The starting design was a 125-residue nanobody, modelled with all three CDR loops against a PepSY domain-containing protein from Phyllobacterium brassicacearum.

Target sequence: MLVAMAEFAAAQTAQMRILERQAARAIRNAGFWCDKVSEAEIDKVLSAQGQTVVRVTCDDRTRYEQYKLTMTPKNTIAKIEVWK

Starting nanobody: QVQLVETGGGLVQAGGSLRLSCAASGRTSRIPYMAWFRQAPGTEREFVALINRRGGTEYADSVKGRFVISRDNDKNMAYLQMNSLKSEDTAIYYCGAATAYIAGGLRKAENYDYWGQGTQVTVSS

Backbone model:
Amino acid sequence: MLVAMAEFAAAQTAQMRILERQAARAIRNAGFWCDKVSEAEIDKVLSAQGQTVVRVTCDDRTRYEQYKLTMTPKNTIAKIEVWK
Amino acid sequence: QVQLVETGGGLVQAGGSLRLSCAASGRTSRIPYMAWFRQAPGTEREFVALINRRGGTEYADSVKGRFVISRDNDKNMAYLQMNSLKSEDTAIYYCGAATAYIAGGLRKAENYDYWGQGTQVTVSS
């Protein structure tokens, strides 16, 4: 049990890093700065009308930005803008 | 917060070339997209070309192969090189800037946050 749980946790950590890199790439491809995603969080208040809103923090220790990603119901990115 | 000023319009003979410039000032560091639209009398603004900060471009079918959009991020400039001009290219050309990426939406004028005052291009036969 403990070995299987440790292997599961390690796999989830690797998958999370892949997802964060995918967000960083999408933000860069849209023309914004994002060398490294440090945090991604669903904003439950802004997500209330059937669109998921994710707050993505890009922080490489020399530069910091936050972005609002509005997701489609199929979890694709509909909109990217600087978090206000 | 962002001001856009177009220059370079004028009268040109069909088959000729013209280069439009768009100077951006203000908080230009957060402008991922710049674009050119045009408007002839009695019509809505028509998409011509867009460019993002990384150099990715899109063109309306009517101008592909004849127009080239480019951008100098250090100078906060966008340019539209117009070659092989036709009478149907006659319009007021507007520079637009968008602060958001919108999937499938940046060919629509309503999704641009800032506009210049426009520059007239007239192509005579």

Residues are numbered sequentially along each chain, without an antibody numbering scheme. CDR1 and CDR2 sat mainly over target residues Arg28 to Phe32, where a helix ends in a loop. CDR3 lay along the target strand from Ala78 to Glu81, held by backbone hydrogen bonds from nanobody Tyr101 and Ala103. All structures and binding effects here were computed rather than measured, and may be mistaken.

Each variant changed the nanobody and was compared with the reference, the best design up to that point.

## Variant 1: positions 33 and 101

Tyr33 was changed to Thr and Tyr101 to Val. Both rings had rested on target Ala30, and Tyr101 also on Ile80. The pair was predicted to be very harmful, leaving no reliable pose. Short, branched side chains probably could not cover the same surface.

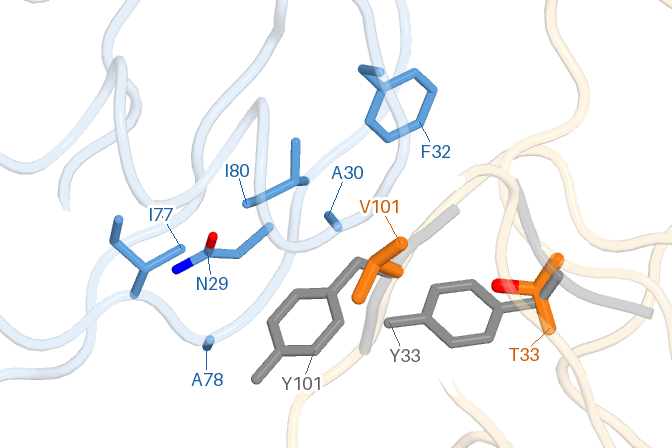
Tyr33 to Thr and Tyr101 to Val near target Ala30 and Ile80, with old side chains gray, new ones orange and target residues blue. Only one of the repeated predictions is pictured each time, with dashes for its possible hydrogen bonds; the text goes by what most predictions agree on, which may be fewer bonds.

## Variant 2: positions 54 and 100

Arg54 became Leu and Ala100 became Gly. The arginine had touched target Arg28 and Gly31, hydrogen-bonding to the Arg28 backbone despite their like charges, while the alanine met target Lys79 and Glu81. The result was computed to be highly unfavorable. No convincing complex formed, perhaps because a hydrogen bond and a packing methyl group were removed together.

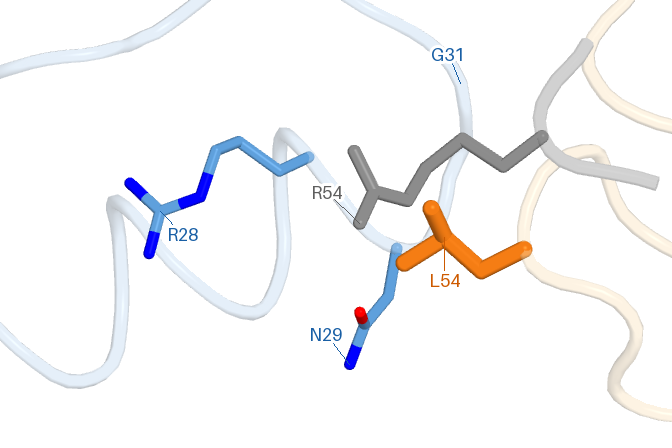
Arg54 to Leu beside target Arg28, Asn29 and Gly31.

## Variant 3: position 54

Arg54, the partner of target Arg28 and Gly31, was changed to Phe. This was predicted to destabilize the complex. The ring touched only Gly31, and although nanobody Arg53 gained a hydrogen bond to that residue's backbone, Asn52 lost its bond to target Asn29. Relief from charge repulsion apparently did not repay the lost contacts.

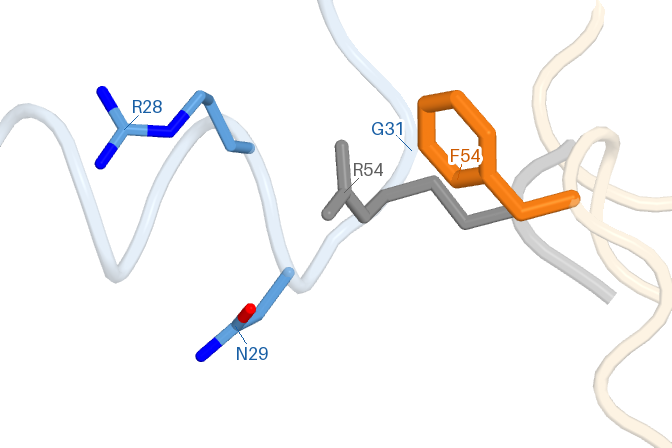
Arg54 to Phe with target Arg28, Asn29 and Gly31.

## Variant 4: positions 52, 99 and 102

This variant combined Asn52 to Ser, Thr99 to Ile and Ile102 to Met. Asn52 had hydrogen-bonded to the target Asn29 backbone, Thr99 had grazed target Phe32 and Glu81, and Ile102 had leaned on target Lys79. Together they were predicted to be severely harmful, and the pose became uncertain. Serine may have been too short for the hydrogen bond, though its effect was not isolated.

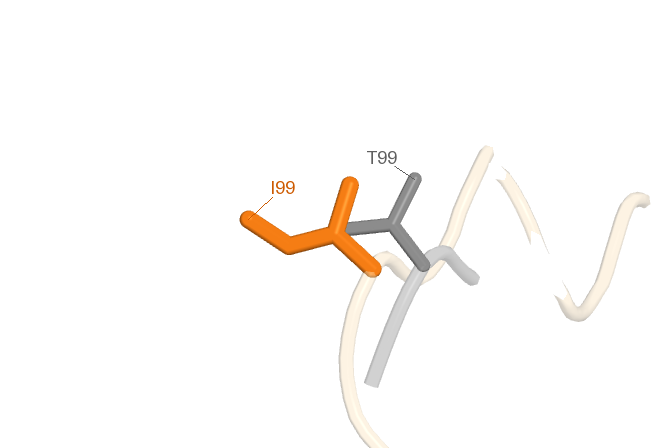
Thr99 to Ile, with no target residue close enough to be drawn.

## Variant 5: position 52

Asn52, hydrogen-bonded to the target Asn29 backbone, was replaced by Leu. The change was computed to be unfavorable. Leucine only brushed Asn29, and nanobody Arg54 lost both its bond to target Arg28 and its contact with Gly31. Since leucine is similar in size but nonpolar, the amide likely helped anchor CDR2.

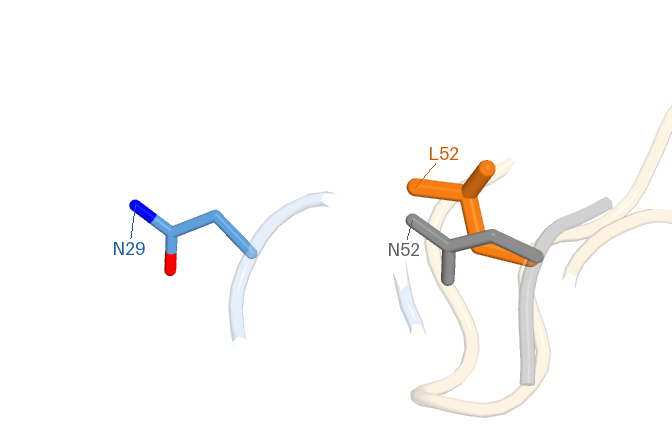
Asn52 to Leu next to target Asn29.

## Variant 6: positions 30 and 33

Arg30 went to Ala and Tyr33 to Pro. The arginine had formed a salt bridge with target Glu65 and touched Val82, and the tyrosine had covered target Ala30. The changes were predicted to destabilize the complex greatly, with no dependable pose. Besides removing the ring, proline may have distorted CDR1.

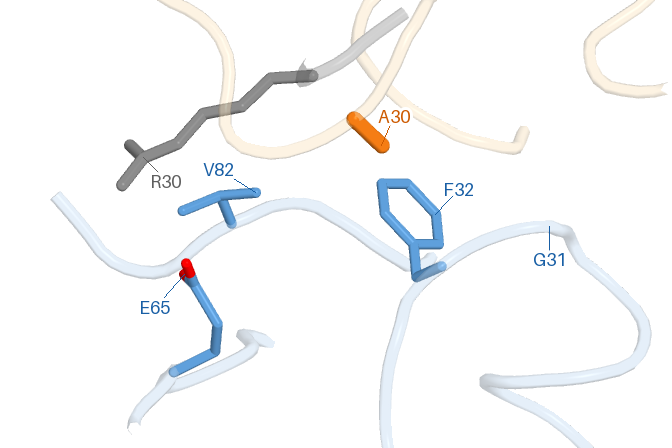
Arg30 to Ala with target Gly31, Phe32, Glu65 and Val82.

## Variant 7: positions 30, 52 and 101

Arg30 to Ser, Asn52 to Leu and Tyr101 to Met replaced the respective partners of target Glu65, Asn29 and Ile80. The combination was computed to be very unfavorable and could not be placed confidently. Leu52 had already been costly alone, and flexible methionine may have been a poor substitute for a flat ring.

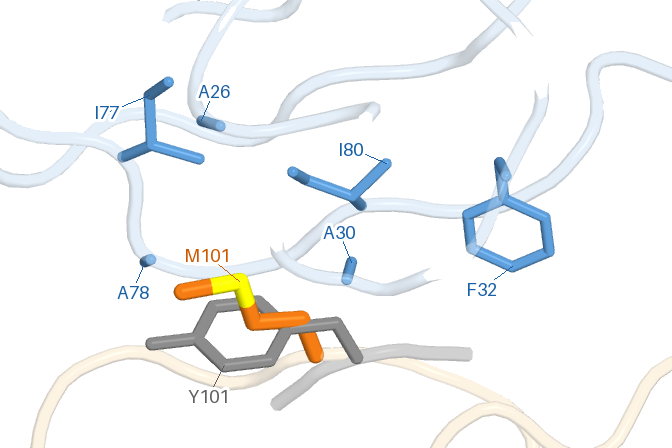
Tyr101 to Met among target Ala30, Phe32 and Ile80.

## Variant 8: position 54

Arg54, which lay against target Arg28 and Gly31, was changed to Asp. The charge reversal was predicted to be harmful. Aspartate scarcely reached either residue, while nanobody Asn52 lost its hydrogen bond and Arg53 its packing on target Gly31. An opposite charge seemed of little use on so short a side chain.

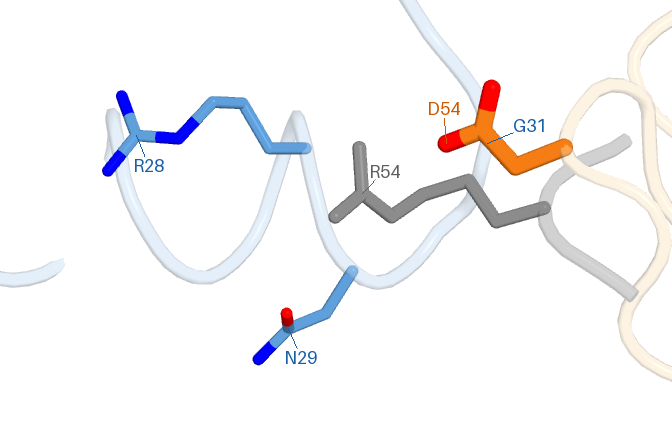
Arg54 to Asp near target Arg28, Asn29 and Gly31.

## Variant 9: positions 30, 54 and 101

Arg30 became Ser, Arg54 became Trp and Tyr101 became Leu. Their main target partners had been Glu65, Arg28 and Ile80, respectively. The set was predicted to be strongly destabilizing. No trustworthy pose remained, and with all three loops altered, the cause could not be assigned.

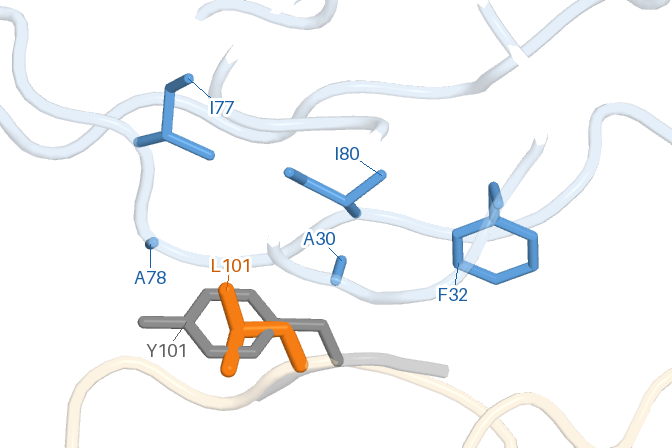
Tyr101 to Leu with target Ala30, Phe32 and Ile80.

## Variant 10: positions 32, 53 and 102

Pro32 was changed to Ala, Arg53 to Asp and Ile102 to Leu. The first two had packed against target Gly31, the proline also against Phe32, and the isoleucine against target Lys79. This was computed to be highly unfavorable, without a well-defined complex. Shrinking two neighbors of Gly31 may have uncovered the target loop.

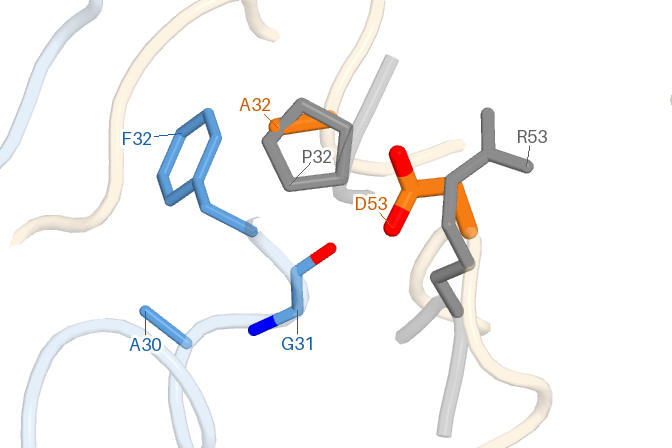
Pro32 to Ala and Arg53 to Asp beside target Ala30, Gly31 and Phe32.

## Variant 11: positions 32, 54 and 99

Pro32 went to Asn, Arg54 to Phe and Thr99 to Glu. On the target, the proline had touched Gly31 and Phe32, the arginine Arg28 and Gly31, and the threonine had skimmed Phe32 and Glu81. The combination was predicted to stabilize the complex and became the reference.

Asn32 hydrogen-bonded to the target Ala30 backbone, Arg53 bonded to that of Gly31, and Phe54 spread across target Gly31, Phe32 and Trp33. Glu99 only grazed target Phe32 and Lys84. Nanobody Arg30 lost its salt bridge and sat near target Lys84, while Ala100 lost contact with target Glu81. Because Phe54 alone had been unfavorable, the gain likely required one or both companion changes, perhaps by letting the ring reach the target's aromatic residues.

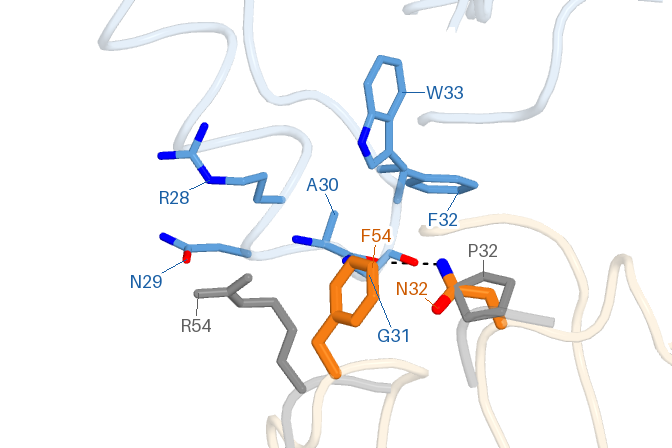
Pro32 to Asn and Arg54 to Phe along target Ala30, Gly31, Phe32 and Trp33.

## Variant 12: positions 30, 33 and 53

The changes were Arg30 to Asp, Tyr33 to His and Arg53 to Met. Arg30 had been near target Lys84, while Tyr33 and Arg53 had hydrogen-bonded to the target backbone at Ala30 and Gly31, respectively. The outcome was predicted to be very harmful, with no credible pose. Disturbing both bonds may have outweighed any charge benefit.

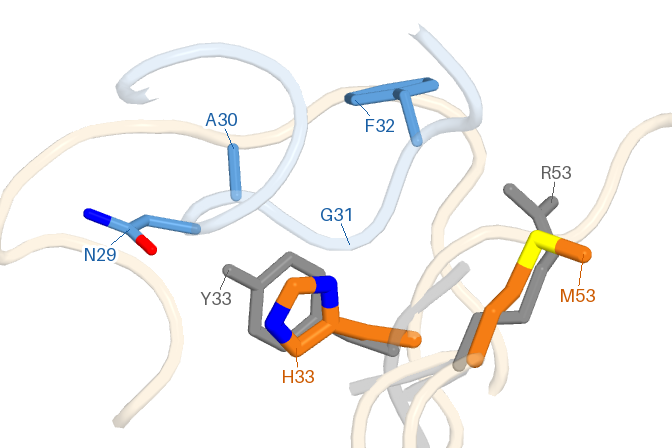
Tyr33 to His and Arg53 to Met near target Ala30 and Gly31.

## Variant 13: position 30

Arg30, lying close to the like charge of target Lys84, was changed to Ser. This was predicted to be helpful and was carried forward. Serine made no lasting target contact, so the gain plausibly came from removing repulsion. The earlier Ser30 variants had carried other changes and started from a design with the salt bridge intact.

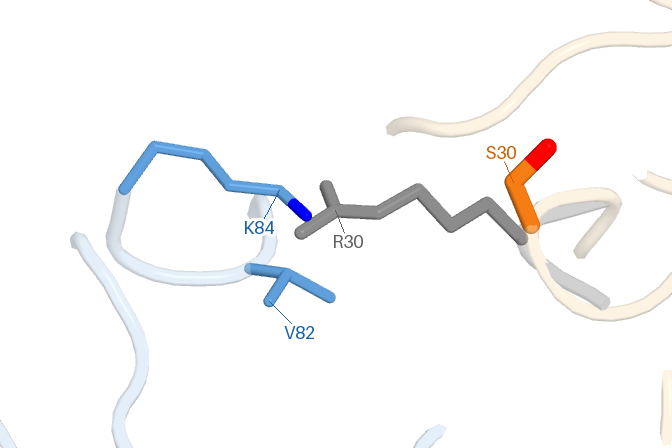
Arg30 to Ser with target Val82 and Lys84.

## Variant 14: positions 56 and 104

Gly56 became Ser and Gly104 became Asn. Neither glycine had touched the target consistently. The pair was computed to be favorable and joined the reference. The new residues made no steady target contact either, so contacts did not explain the gain, although replacing glycines can limit loop flexibility.

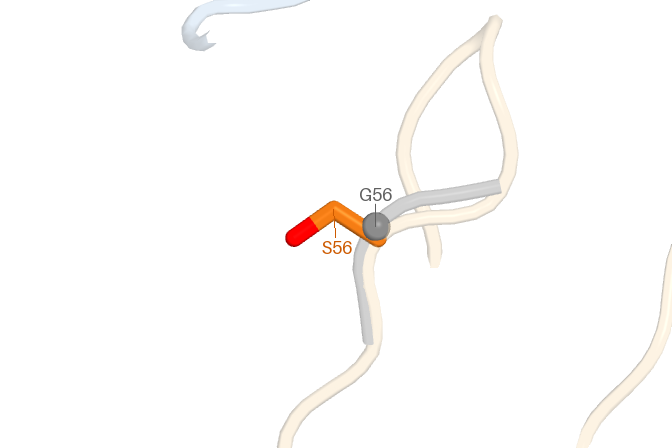
Gly56 to Ser, with no target residue near enough to show.

## Variant 15: positions 100 and 101

Ala100, against target Lys79, was changed to Val, and Tyr101, against target Ala30 and Ile80, to His. The two were predicted to destabilize the complex severely. Valine packed against target Glu81 instead, while histidine kept the tyrosine's contacts, including the backbone bond to Ile80. Such similar contacts hardly explained the loss; crowding by valine or histidine's smaller, more polar ring may have contributed.

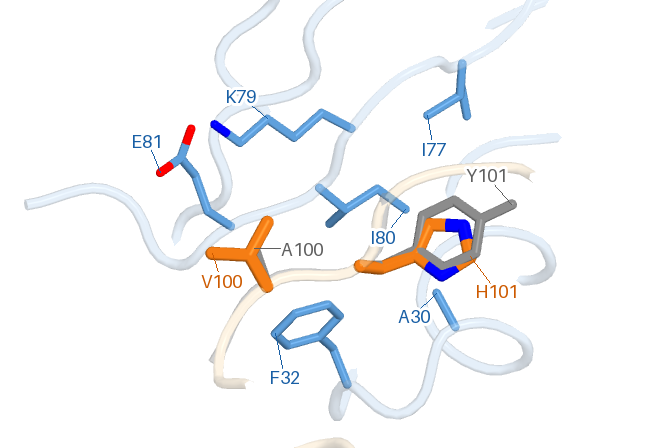
Ala100 to Val and Tyr101 to His with target Ala30, Lys79, Ile80 and Glu81.

## Variant 16: positions 32 and 33

Asn32 went to Ser and Tyr33 to Phe. The asparagine had bonded to the target Ala30 backbone and touched Gly31, while the tyrosine by now only brushed target Asn29 and Ala30. The result was computed to be strongly unfavorable. Ser32 touched target Phe32 without the hydrogen bond, Phe33 rested on target Ala30, and Glu99 gained a salt bridge to target Lys84. These contacts apparently could not replace the lost amide and tyrosine hydroxyl.

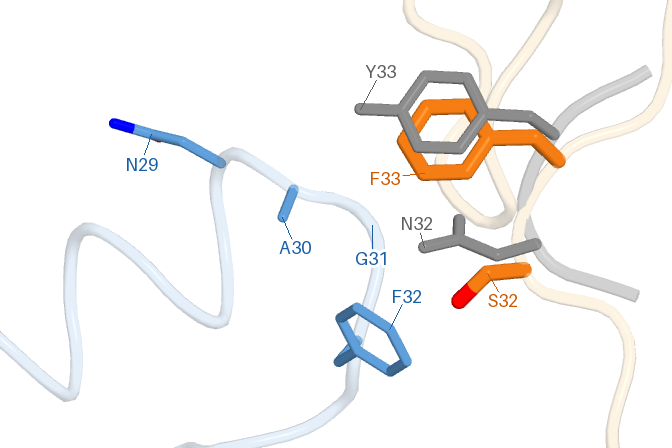
Asn32 to Ser and Tyr33 to Phe beside target Ala30, Gly31 and Phe32.

## Variant 17: positions 52 and 53

Asn52 was changed to Asp and Arg53 to Thr. Both had packed on target Gly31, and they had hydrogen-bonded to the backbones of Asn29 and Gly31, respectively. The pair was predicted to be very harmful, and no reliable pose emerged. Aspartate cannot normally donate a side-chain hydrogen bond, and threonine probably lacked the reach.

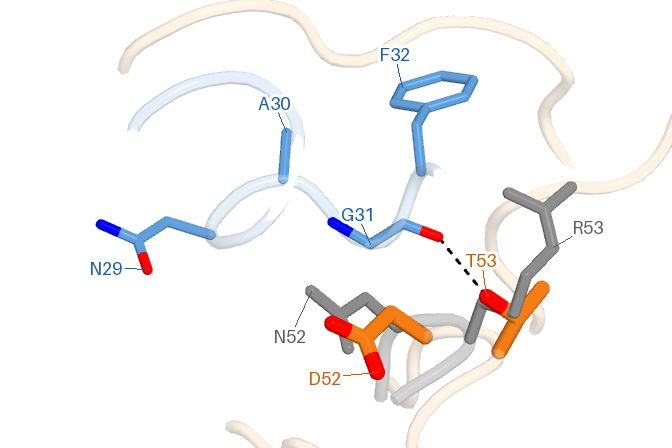
Asn52 to Asp and Arg53 to Thr near target Asn29 and Gly31.

## What the target wanted

Variant 14 was the best design, with a confidently modelled interface and far better predicted binding than the start. It carried Ser30, Asn32, Phe54, Ser56, Glu99 and Asn104.

Final nanobody: QVQLVETGGGLVQAGGSLRLSCAASGRTSSINYMAWFRQAPGTEREFVALINRFGSTEYADSVKGRFVISRDNDKNMAYLQMNSLKSEDTAIYYCGAAEAYIANGLRKAENYDYWGQGTQVTVSS

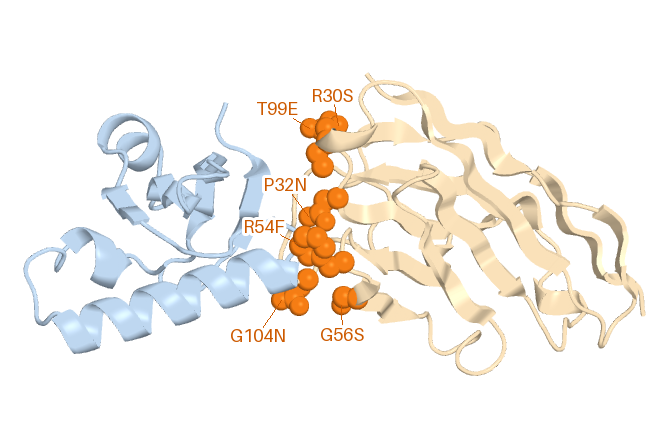
The final complex, with the target pale blue, the nanobody pale orange and side chains that differ from the start as orange spheres.

The predictions favored polar side chains that could reach the target backbone at Asn29, Ala30 and Gly31, supplied by nanobody Asn52, Asn32 and Arg53, respectively. They favored Phe54 over target Gly31 to Trp33, but only in the company of Asn32 and Glu99. In CDR3 they favored backbone pairing from Tyr101 and Ala103 to target Ile80 and Ala78, with small Ala100 and hydrophobic Ile102 against target Lys79.

They disfavored a positive charge at nanobody position 30 once it faced target Lys84, leucine at 52 and aspartate at 54. Every variant that replaced nanobody Tyr33, Arg53 or Tyr101 was predicted to be much worse, so these appeared worth keeping, although none was changed alone.